Designing a minibinder for a bacterial FAS1-like dehydratase domain

The binder covers an exposed strand of the target, a bacterial FAS1-like dehydratase domain-containing protein, along with the helices and loops beside it. Every structure here is a computed model, and every gain, loss or tie in binding is an estimate rather than a measurement.

Target sequence: MAYDVKAVKREWEGHETELQWGRYPVEHEPIRRHCHMIDDANPLFIEAGRCPPVMVDFFASRGPWPAGEFDILGLIRRIPTPGDRLINLNQEFEWFLPVRVGDRLGVRHKVVSIHQRATRLDPLSVWIRTETTIVNIREDMVARRSNQILIHRTPEEIATGVSRS

Starting binder, 71 residues: MIYFDADDDDDLPKMASIISQILNNINATYIRMRIDYHYDDDDDDDNYIIITVDITSDDRRRTFIFRVRLR

The predicted pose of the binder on its target:
């Protein structure tokens, strides 16, 4: 059976998850531990409660344990593709607003684009771009993450012509 | 434009600290970080990533570029 990327695009391009709130607000102790680990004694972080930009995604993505139903990997796995081997091509992070201890953060994931384009790894490779929006309780965008990934078949699957997923 | 290069394990913690300090600029109105992955099909020891950090502060933009070789 031939993979029908047009049908997959109709179903999945533009798909957006519901907003998911992090399990906990931004907390002081994880910030202190991070700062200790990288030897950053900046009082804005360890005393004044400003969240380092690199930790914004960490707090926003701490959903229920065990992992929730709507994480980005769970979303990607629902998209039909000929192969199931995933590699990262690029990631982009943007920070727009400061975040502080006590803030509640939420994430929303979007499938921005899907297209099939041959690569050296697999002539049936599928390229997926996703976008994750991180918001505060007022739903202001505080940060955004974009990913572009490549999903491809194994060498064995290519050699035998198998595309059964 | 400021360029950094990290080729072994001893360079990685120093580079991570530098990147974190750049990202923690309290005067910035906008911060962007992009990570591009480069895979060499001829020789696996030539894989690397490029990290580009753009910071806008006082309407001036500064760009920092880091190259990190993957082992």
């Amino acid at each position: 059976m031939a993979y029908d990327v047009k049908a997959v695009k109709r179903e999945w391009e533009g798909h957006e998850t519901e907003l998911q709130w992090g399990r906990y607000p931004v907390e002081h102790e994880p910030i202190r531990r991070h700062c200790h680990m990288i030897d950053d004694a900046n009082p804005l972080f360890i005393e004044a409660g400003r969240c380092p930009p690199v930790m914004v995604d960490f707090f926003a993505s701490r959903g229920p344990w065990p992992a929730g139903e709507f994480d980005i990997l769970g979303l990607i796995r629902r998209i039909p593709t000929p192969g199931d081997r995933l590699i990262n091509l690029n990631q982009e992070f943007e920070w727009f607003l400061p975040v502080r201890v006590g803030d509640r953060l939420g994430v929303r994931h979007k499938v921005v684009s899907i297209h099939q384009r041959a690569t050296r790894l697999d002539p049936l490779s599928v390229w997926i771009r996703t976008e994750t929006t991180i918001v505060n309780i007022r739903e202001d965008m505080v940060a955004r993450r974009s990913n572009q990934i490549l999903i491809h078949r194994t060498p064995e699957e290519i050699a035998t012509g198998v595309s059964r997923s | 434009m400021i360029y950094f290069d990290a080729d072994d394990d001893d360079d990685l913690p120093k580079m991570a600290s530098i990147i974190s300090q750049i990202l923690n600029n309290i005067n910035a109105t906008y911060i962007r970080m992009r990570i591009d992955y480069h895979y060499d099909d001829d020789d696996d020891d030539d894989n690397y990533i490029i990290i580009t950090v753009d910071i806008t502060s006082d309407d001036r933009r500064r760009t920092f570029i880091f190259r990190v070789r993957l082992r």

At the outset, the binder's second strand pairs with the target strand through backbone hydrogen bonds, from binder Ile31, Met33, Ile35 and Tyr37 to target Trp95, Phe93, Gln91 and Leu89, respectively. The binder's helix lies alongside. Each step makes several changes to the parent, meaning the best binder so far.

Might the Ile26→Met/Tyr30→Leu/Arg32→Trp/Met33→Phe variant be expected to bind the target more poorly? Yes, far poorer binding is expected, and no reliable complex emerges. In the parent's strand, Tyr30 hydrogen-bonds to target Glu94, Arg32 forms a salt bridge with target Glu92, and Met33 rests on target Phe93 and Trp95. Leucine and tryptophan cannot reproduce those polar links, and a rigid ring may fit badly in place of flexible methionine. The parent stays.

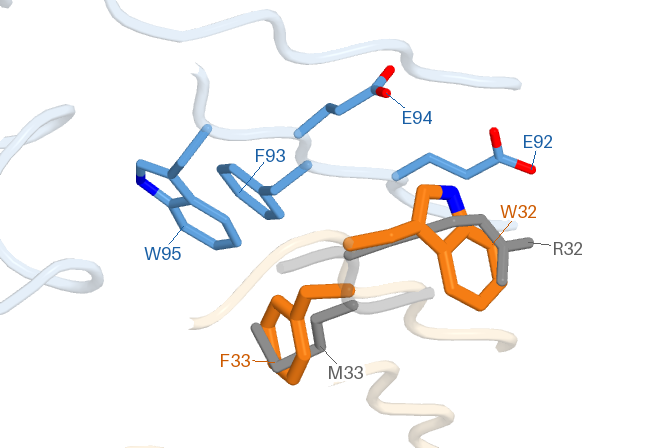
Met33→Phe and Arg32→Trp beside target Glu92, Phe93, Glu94 and Trp95, with old side chains gray, new ones orange and target residues blue. Here and below, any dashes link polar atoms that lie close in one sampled model; some don't hold up in repeat predictions, and the text doesn't count them.

If the parent acquires Leu23→Glu/Arg34→Glu/Asp36→Leu/Tyr39→Gly, which way would binding move? Sharply downward, the prediction says, with no dependable placement on the target. Binder Leu23, in the helix, leans on target Trp95, a poor neighbor for a charge. Glutamate at 34 would probably repel target Glu92, which arginine attracts, and glycine gives up Tyr39's contact with target Ile87. The set is dropped.

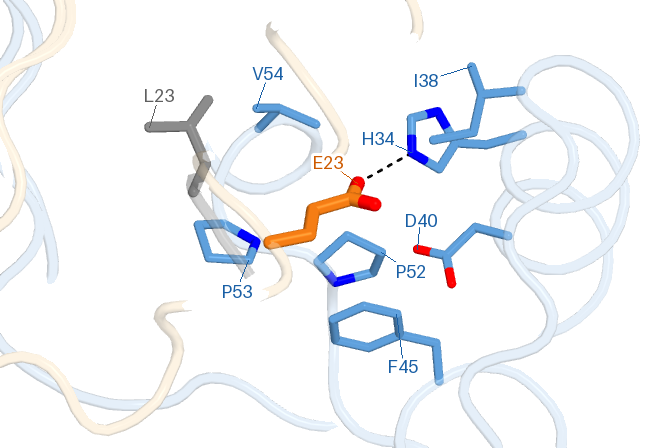
Leu23→Glu among target residues including Phe45, Pro53 and Val54.

What happens to binding when the binder carries Met33→Gln/Tyr37→Val/Asp41→Tyr? It probably deteriorates severely, and the model finds no convincing arrangement. Glutamine brings a polar tip to the aromatic patch under binder Met33. Valine cannot span target Asn88 to Gln91 as Tyr37 does, and the loop's Asp41 can no longer pair with target Arg120. Their shares of the loss are unknown, and none is kept.

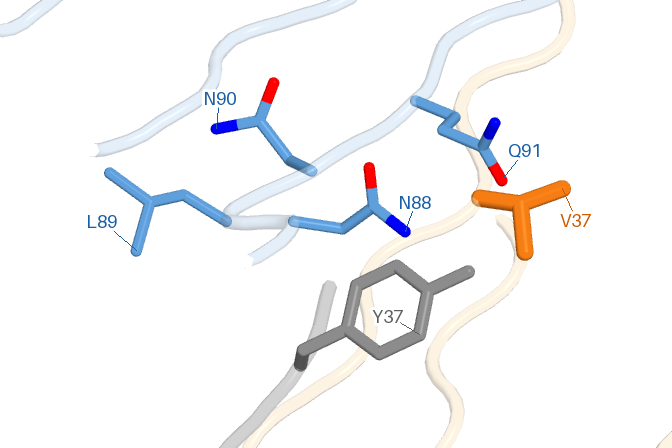
Tyr37→Val near target Asn88, Leu89, Asn90 and Gln91, with the variant laid onto the parent's pose.

Would Leu23→Lys/Thr29→Tyr/Ile31→Phe hurt the binder's grip? Yes, the predicted weakening is large, and the docking is again uncertain. Binder Leu23 and Ile31 both touch target Trp95, so a charge at one and a bulky ring at the other may spoil a shared hydrophobic contact. Binder Thr29 only grazes target Phe96. The parent is unchanged.

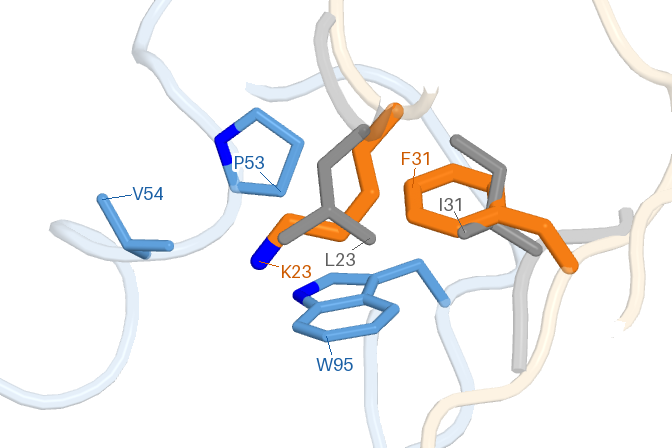
Ile31→Phe and Leu23→Lys near target Pro53, Val54 and Trp95.

Could Ser20→Glu/Ile31→Met/Asp41→Gly weaken the interaction? Unlikely; it is predicted to strengthen it. On the helix, serine hardly reaches the target, whereas the longer Glu20 hydrogen-bonds to target His34 and lies against target Ile38 and Val54. Binder Met31 keeps its hold on target Trp95 and extends to target Pro53. These additions seem to outweigh the salt bridge to target Arg120 that glycine forfeits. This becomes the parent.

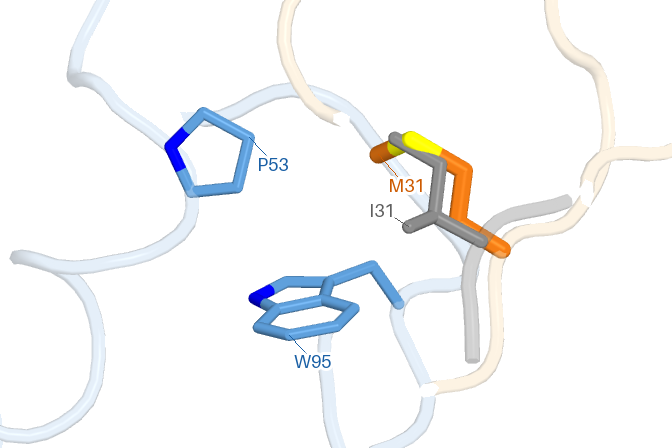
Ile31→Met beside target Pro53 and Trp95.

Would the Glu20→Val/Tyr30→Leu/Arg32→Trp variant bind less well than the parent? Yes, much less well in the model. Binder Val20 retains only target Ile38, Leu30 only target Phe96, and Trp32 covers target Glu92 and Glu94 with no charge to offer. The lost polar links to target His34, Glu94 and Glu92 plausibly matter more than the helix's new bonds through Gln21. The variant is discarded.

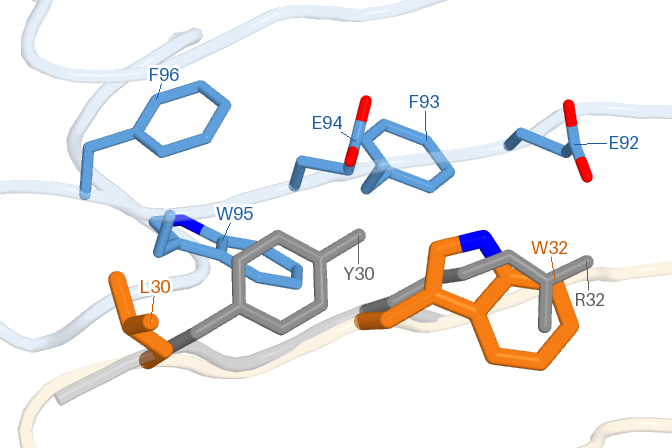
Arg32→Trp and Tyr30→Leu along the target stretch from Glu92 to Phe96.

Might Tyr30→Arg/Arg32→Ile/Ile35→Ser be expected to give poorer binding? Yes, poorer binding is expected. The binder shifts: its Arg30 takes over the salt bridge to target Glu92, and its Ser35 pairs with target Leu89 instead of Gln91. Backbone bonds to target Phe93 and Trp95 disappear, suggesting that a replacement salt bridge cannot make up for strands out of register. The parent stands.

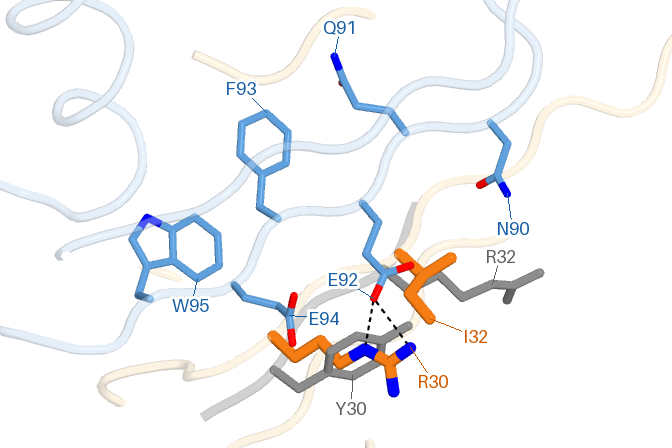
Tyr30→Arg and Arg32→Ile along target Asn90 to Trp95, with the old binder laid onto the new pose.

Supposing the parent gains Ser17→Lys/Arg32→Lys/Tyr37→Phe, where would binding go? Upward, most likely. Binder Lys17 reaches from the helix to target Ile38, where serine had no steady contact, and Lys32 preserves the salt bridge with target Glu92. Binder Phe37 covers the same stretch as tyrosine, losing only the hydrogen bond to target Gln91. The helix, which also gains a bond through Gln21, may supply the benefit. All three changes carry forward.

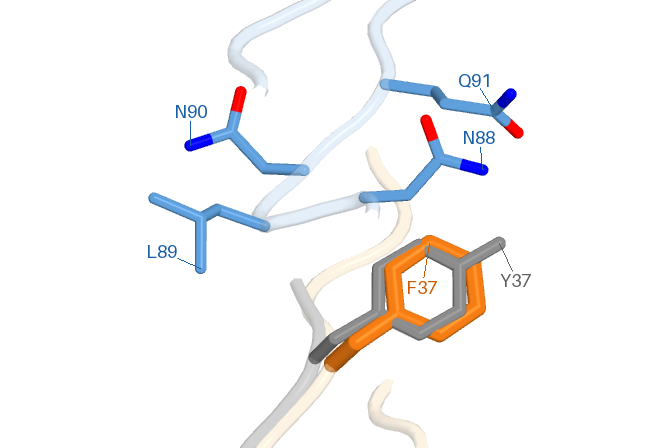
Tyr37→Phe against target Asn88, Leu89, Asn90 and Gln91.

What becomes of binding with Ile26→Pro/Met31→Ile/Asp46→Pro/Phe64→Tyr? It probably improves. Binder Pro26 settles on target Leu44, while the restored Ile31 keeps target Trp95 but lets go of Pro53. Binder positions 46 and 64 make no lasting contact, yet loop residues Asp42 and Asp44 now engage target Arg120 and Ile87, respectively. The prolines may steady their loops, though neither is tested alone. This is the new parent.

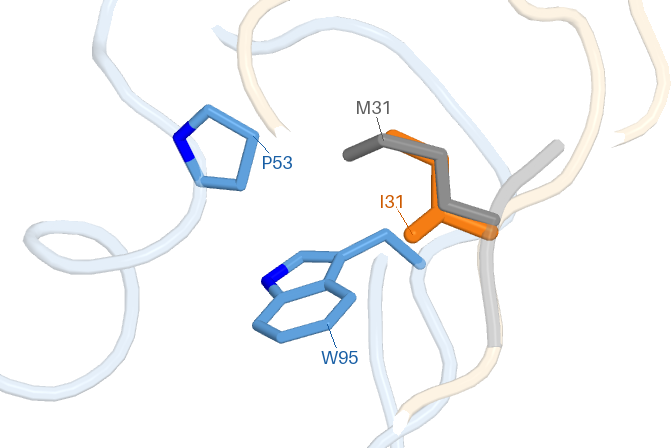
Met31→Ile beside target Pro53 and Trp95.

Would Ala16→Ile/Val53→Ile/Asp58→Pro loosen the binder's hold? No, predicted binding holds steady. None of these binder positions, in the helix, third strand and a loop, touches the target consistently before or after. Helix contacts reshuffle, with binder Glu20 losing its bond to target His34, to no evident net effect. The parent is retained.

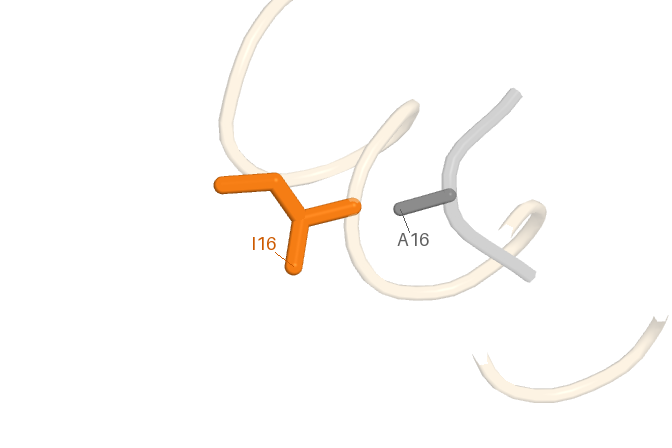
Ala16→Ile, with no target residue close enough to be drawn.

Could Leu23→Phe/Tyr30→Glu/Ile35→Val weaken the interaction? Yes, it likely weakens it greatly. Binder Phe23 actually makes fuller contact with target Pro53, Val54 and Trp95, and Val35 keeps the backbone bond to target Gln91. Binder Glu30, however, abandons target Glu94 and Phe96. Trading a well-placed ring for an acid beside another acid is the likeliest cause. These changes are left behind.

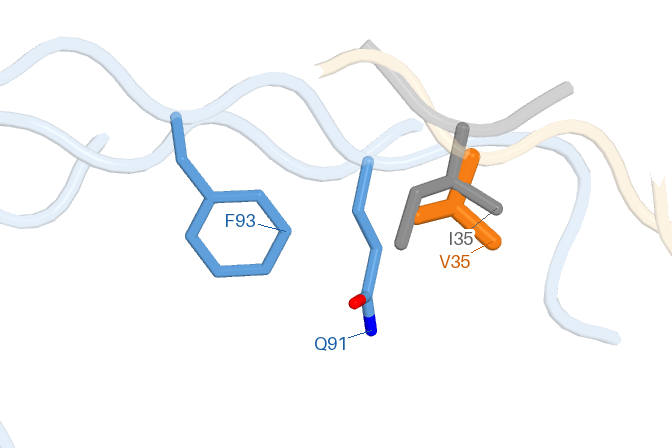
Ile35→Val near target Gln91 and Phe93.

Would Glu20→Val/Ile31→Met/Met33→Asp/Asp36→Ser bind less well than the parent? Yes, far less well by prediction, with no trustworthy complex. Methionine at binder position 31 has been accommodated before, so suspicion falls elsewhere. Aspartate at 33 would put a charge against target Phe93 and Trp95, and valine at 20 cannot hydrogen-bond to target His34. Nothing is adopted.

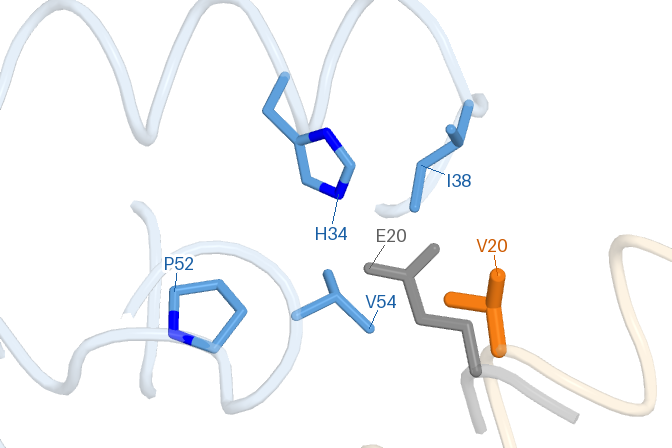
Glu20→Val near target His34, Ile38, Pro52 and Val54, with the variant laid onto the parent's pose.

Might Asn24→Phe/Arg34→Met/Phe37→Tyr be expected to bind more poorly? Yes, a decline is expected. Binder Phe24 spreads from target Phe45 onto Leu44, Arg50 and Pro53, and Tyr37 regains its bond to target Gln91. Binder Met34 still touches target Glu92 but has neither a charge nor a hydrogen-bonding tip. That loss may count, though the otherwise richer contacts leave the result largely unexplained. The parent remains.

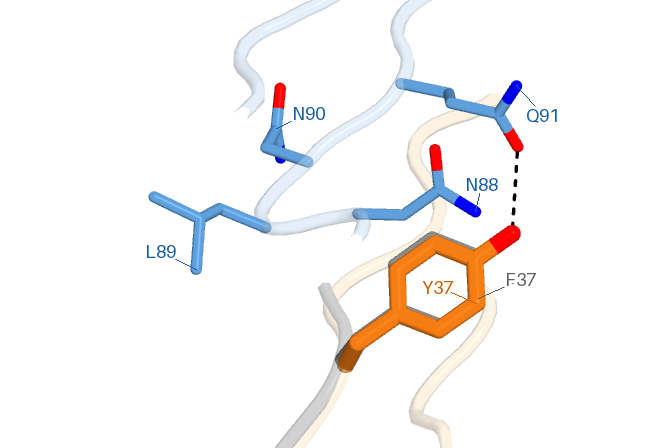
Phe37→Tyr against target Asn88, Leu89, Asn90 and Gln91.

If the parent takes on Pro26→Glu/Arg34→Tyr/Phe37→Thr, which way would binding move? Probably nowhere; the estimate stays about flat. Binder Glu26 exchanges contact with target Leu44 for hydrogen bonds to target Asn42 and Arg50. Binder Tyr34 gives up the salt bridge but hydrogen-bonds to target Asn90 and lies across Gln91 and Glu92, while Thr37 keeps only the backbone bond to target Leu89. Gains and losses appear to cancel, and the parent is kept.

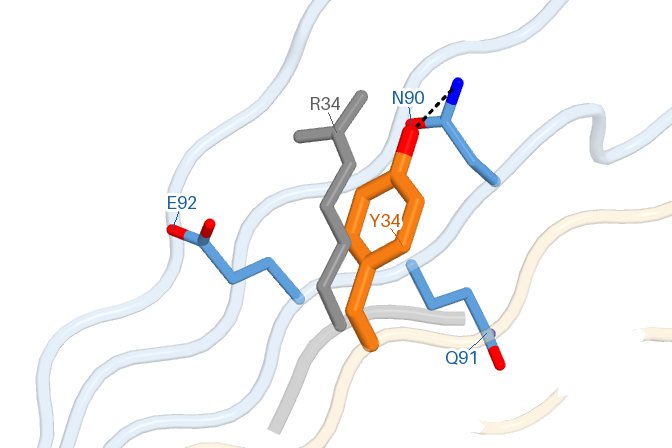
Arg34→Tyr beside target Asn90, Gln91 and Glu92.

What happens to binding under Glu20→Ser/Thr29→Tyr/Ile31→Pro/Asp36→Leu? It probably falls steeply, and the binder finds no secure position. Proline lacks the backbone hydrogen that a strand donates, so at binder position 31 it likely disrupts pairing with target Trp95. Serine at 20 also withdraws the helix's reach to target His34. The set is rejected.

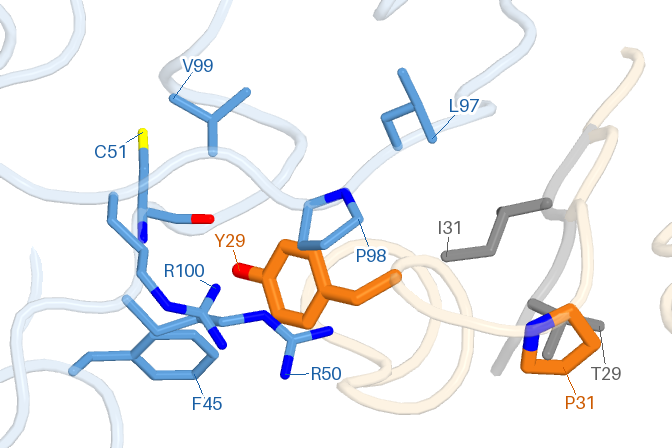
Thr29→Tyr and Ile31→Pro near target residues including Phe45, Arg50, Leu97 and Pro98, with the variant laid onto the parent's pose.

Would Asp40→Ile/Asp59→Thr/Arg67→Lys hurt the binder's grip? No, it is predicted to improve it. Binder Asp40 only brushed target Arg120, and none of the new side chains holds a target contact. Elsewhere, binder Asn24 gains a hydrogen bond to target Asp40 and Leu23 returns to target Trp95, while Pro26 leaves target Leu44. The benefit seems indirect, and its source is unclear. This variant becomes the parent.

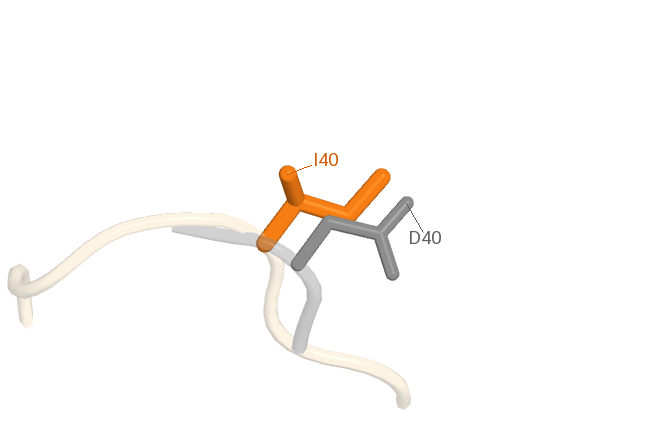
Binder Asp40→Ile, with no target residue near enough to be drawn.

Could Met15→Val/Ile19→Val/Ile65→Thr weaken the interaction? Unlikely; computed binding stays similar. These binder positions, in the helix and fourth strand, sit clear of the target both before and after. A new backbone bond from binder Pro26 to target Arg50 brings no apparent advantage, so the parent stays.

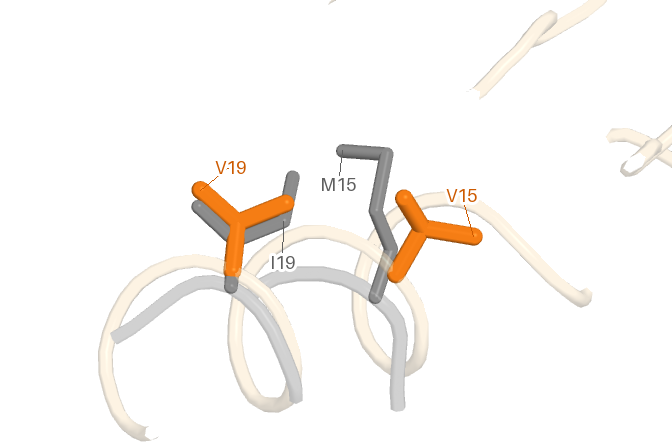
Met15→Val and Ile19→Val, with no target residue close enough to be drawn.

The best design overall is the one produced by Asp40→Ile/Asp59→Thr/Arg67→Lys. It also inherits Lys17, Glu20, Pro26, Lys32, Phe37, Gly41, Pro46 and Tyr64. Its interface is modelled with confidence, and it is predicted to bind far better than the starting binder.

Final binder: MIYFDADDDDDLPKMAKIIEQILNNPNATYIKMRIDFHYIGDDDDPNYIIITVDITSDTRRRTYIFKVRLR

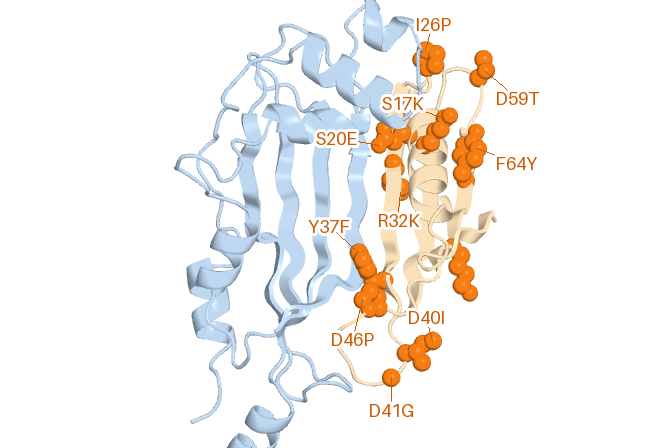
The final complex, with the target pale blue, the binder pale orange and side chains that differ from the start as orange spheres.

What does this target want from a binder? The predictions favor a strand held in register with target Leu89, Gln91, Phe93 and Trp95 through binder positions 37, 35, 33 and 31. Around target Phe93 and Trp95 they favor nonpolar, non-aromatic side chains: leucine at binder position 23, isoleucine or methionine at 31 and methionine at 33. Along target Glu92, Glu94 and Phe96, they favor tyrosine at 30, lysine or arginine at 32, and arginine at 34, where tyrosine may also serve. Phenylalanine suits 37, though a ring there is not indispensable.

On the helix, the models favor long polar side chains, with binder Lys17 meeting target Asp39 and Glu20 meeting target His34, supported by Asn24 at target Asp40 and Phe45. In the loop, binder Tyr39 rests on target Ile87, while Asp42 and Asp44 pair with target Arg120 and Arg85.

The predictions argue against charges beside target Trp95, acids facing the target's glutamates, proline in the paired strand, and giving up binder Tyr30, Met33 or Glu20. Because the changes always come in groups, each of these preferences is an inference.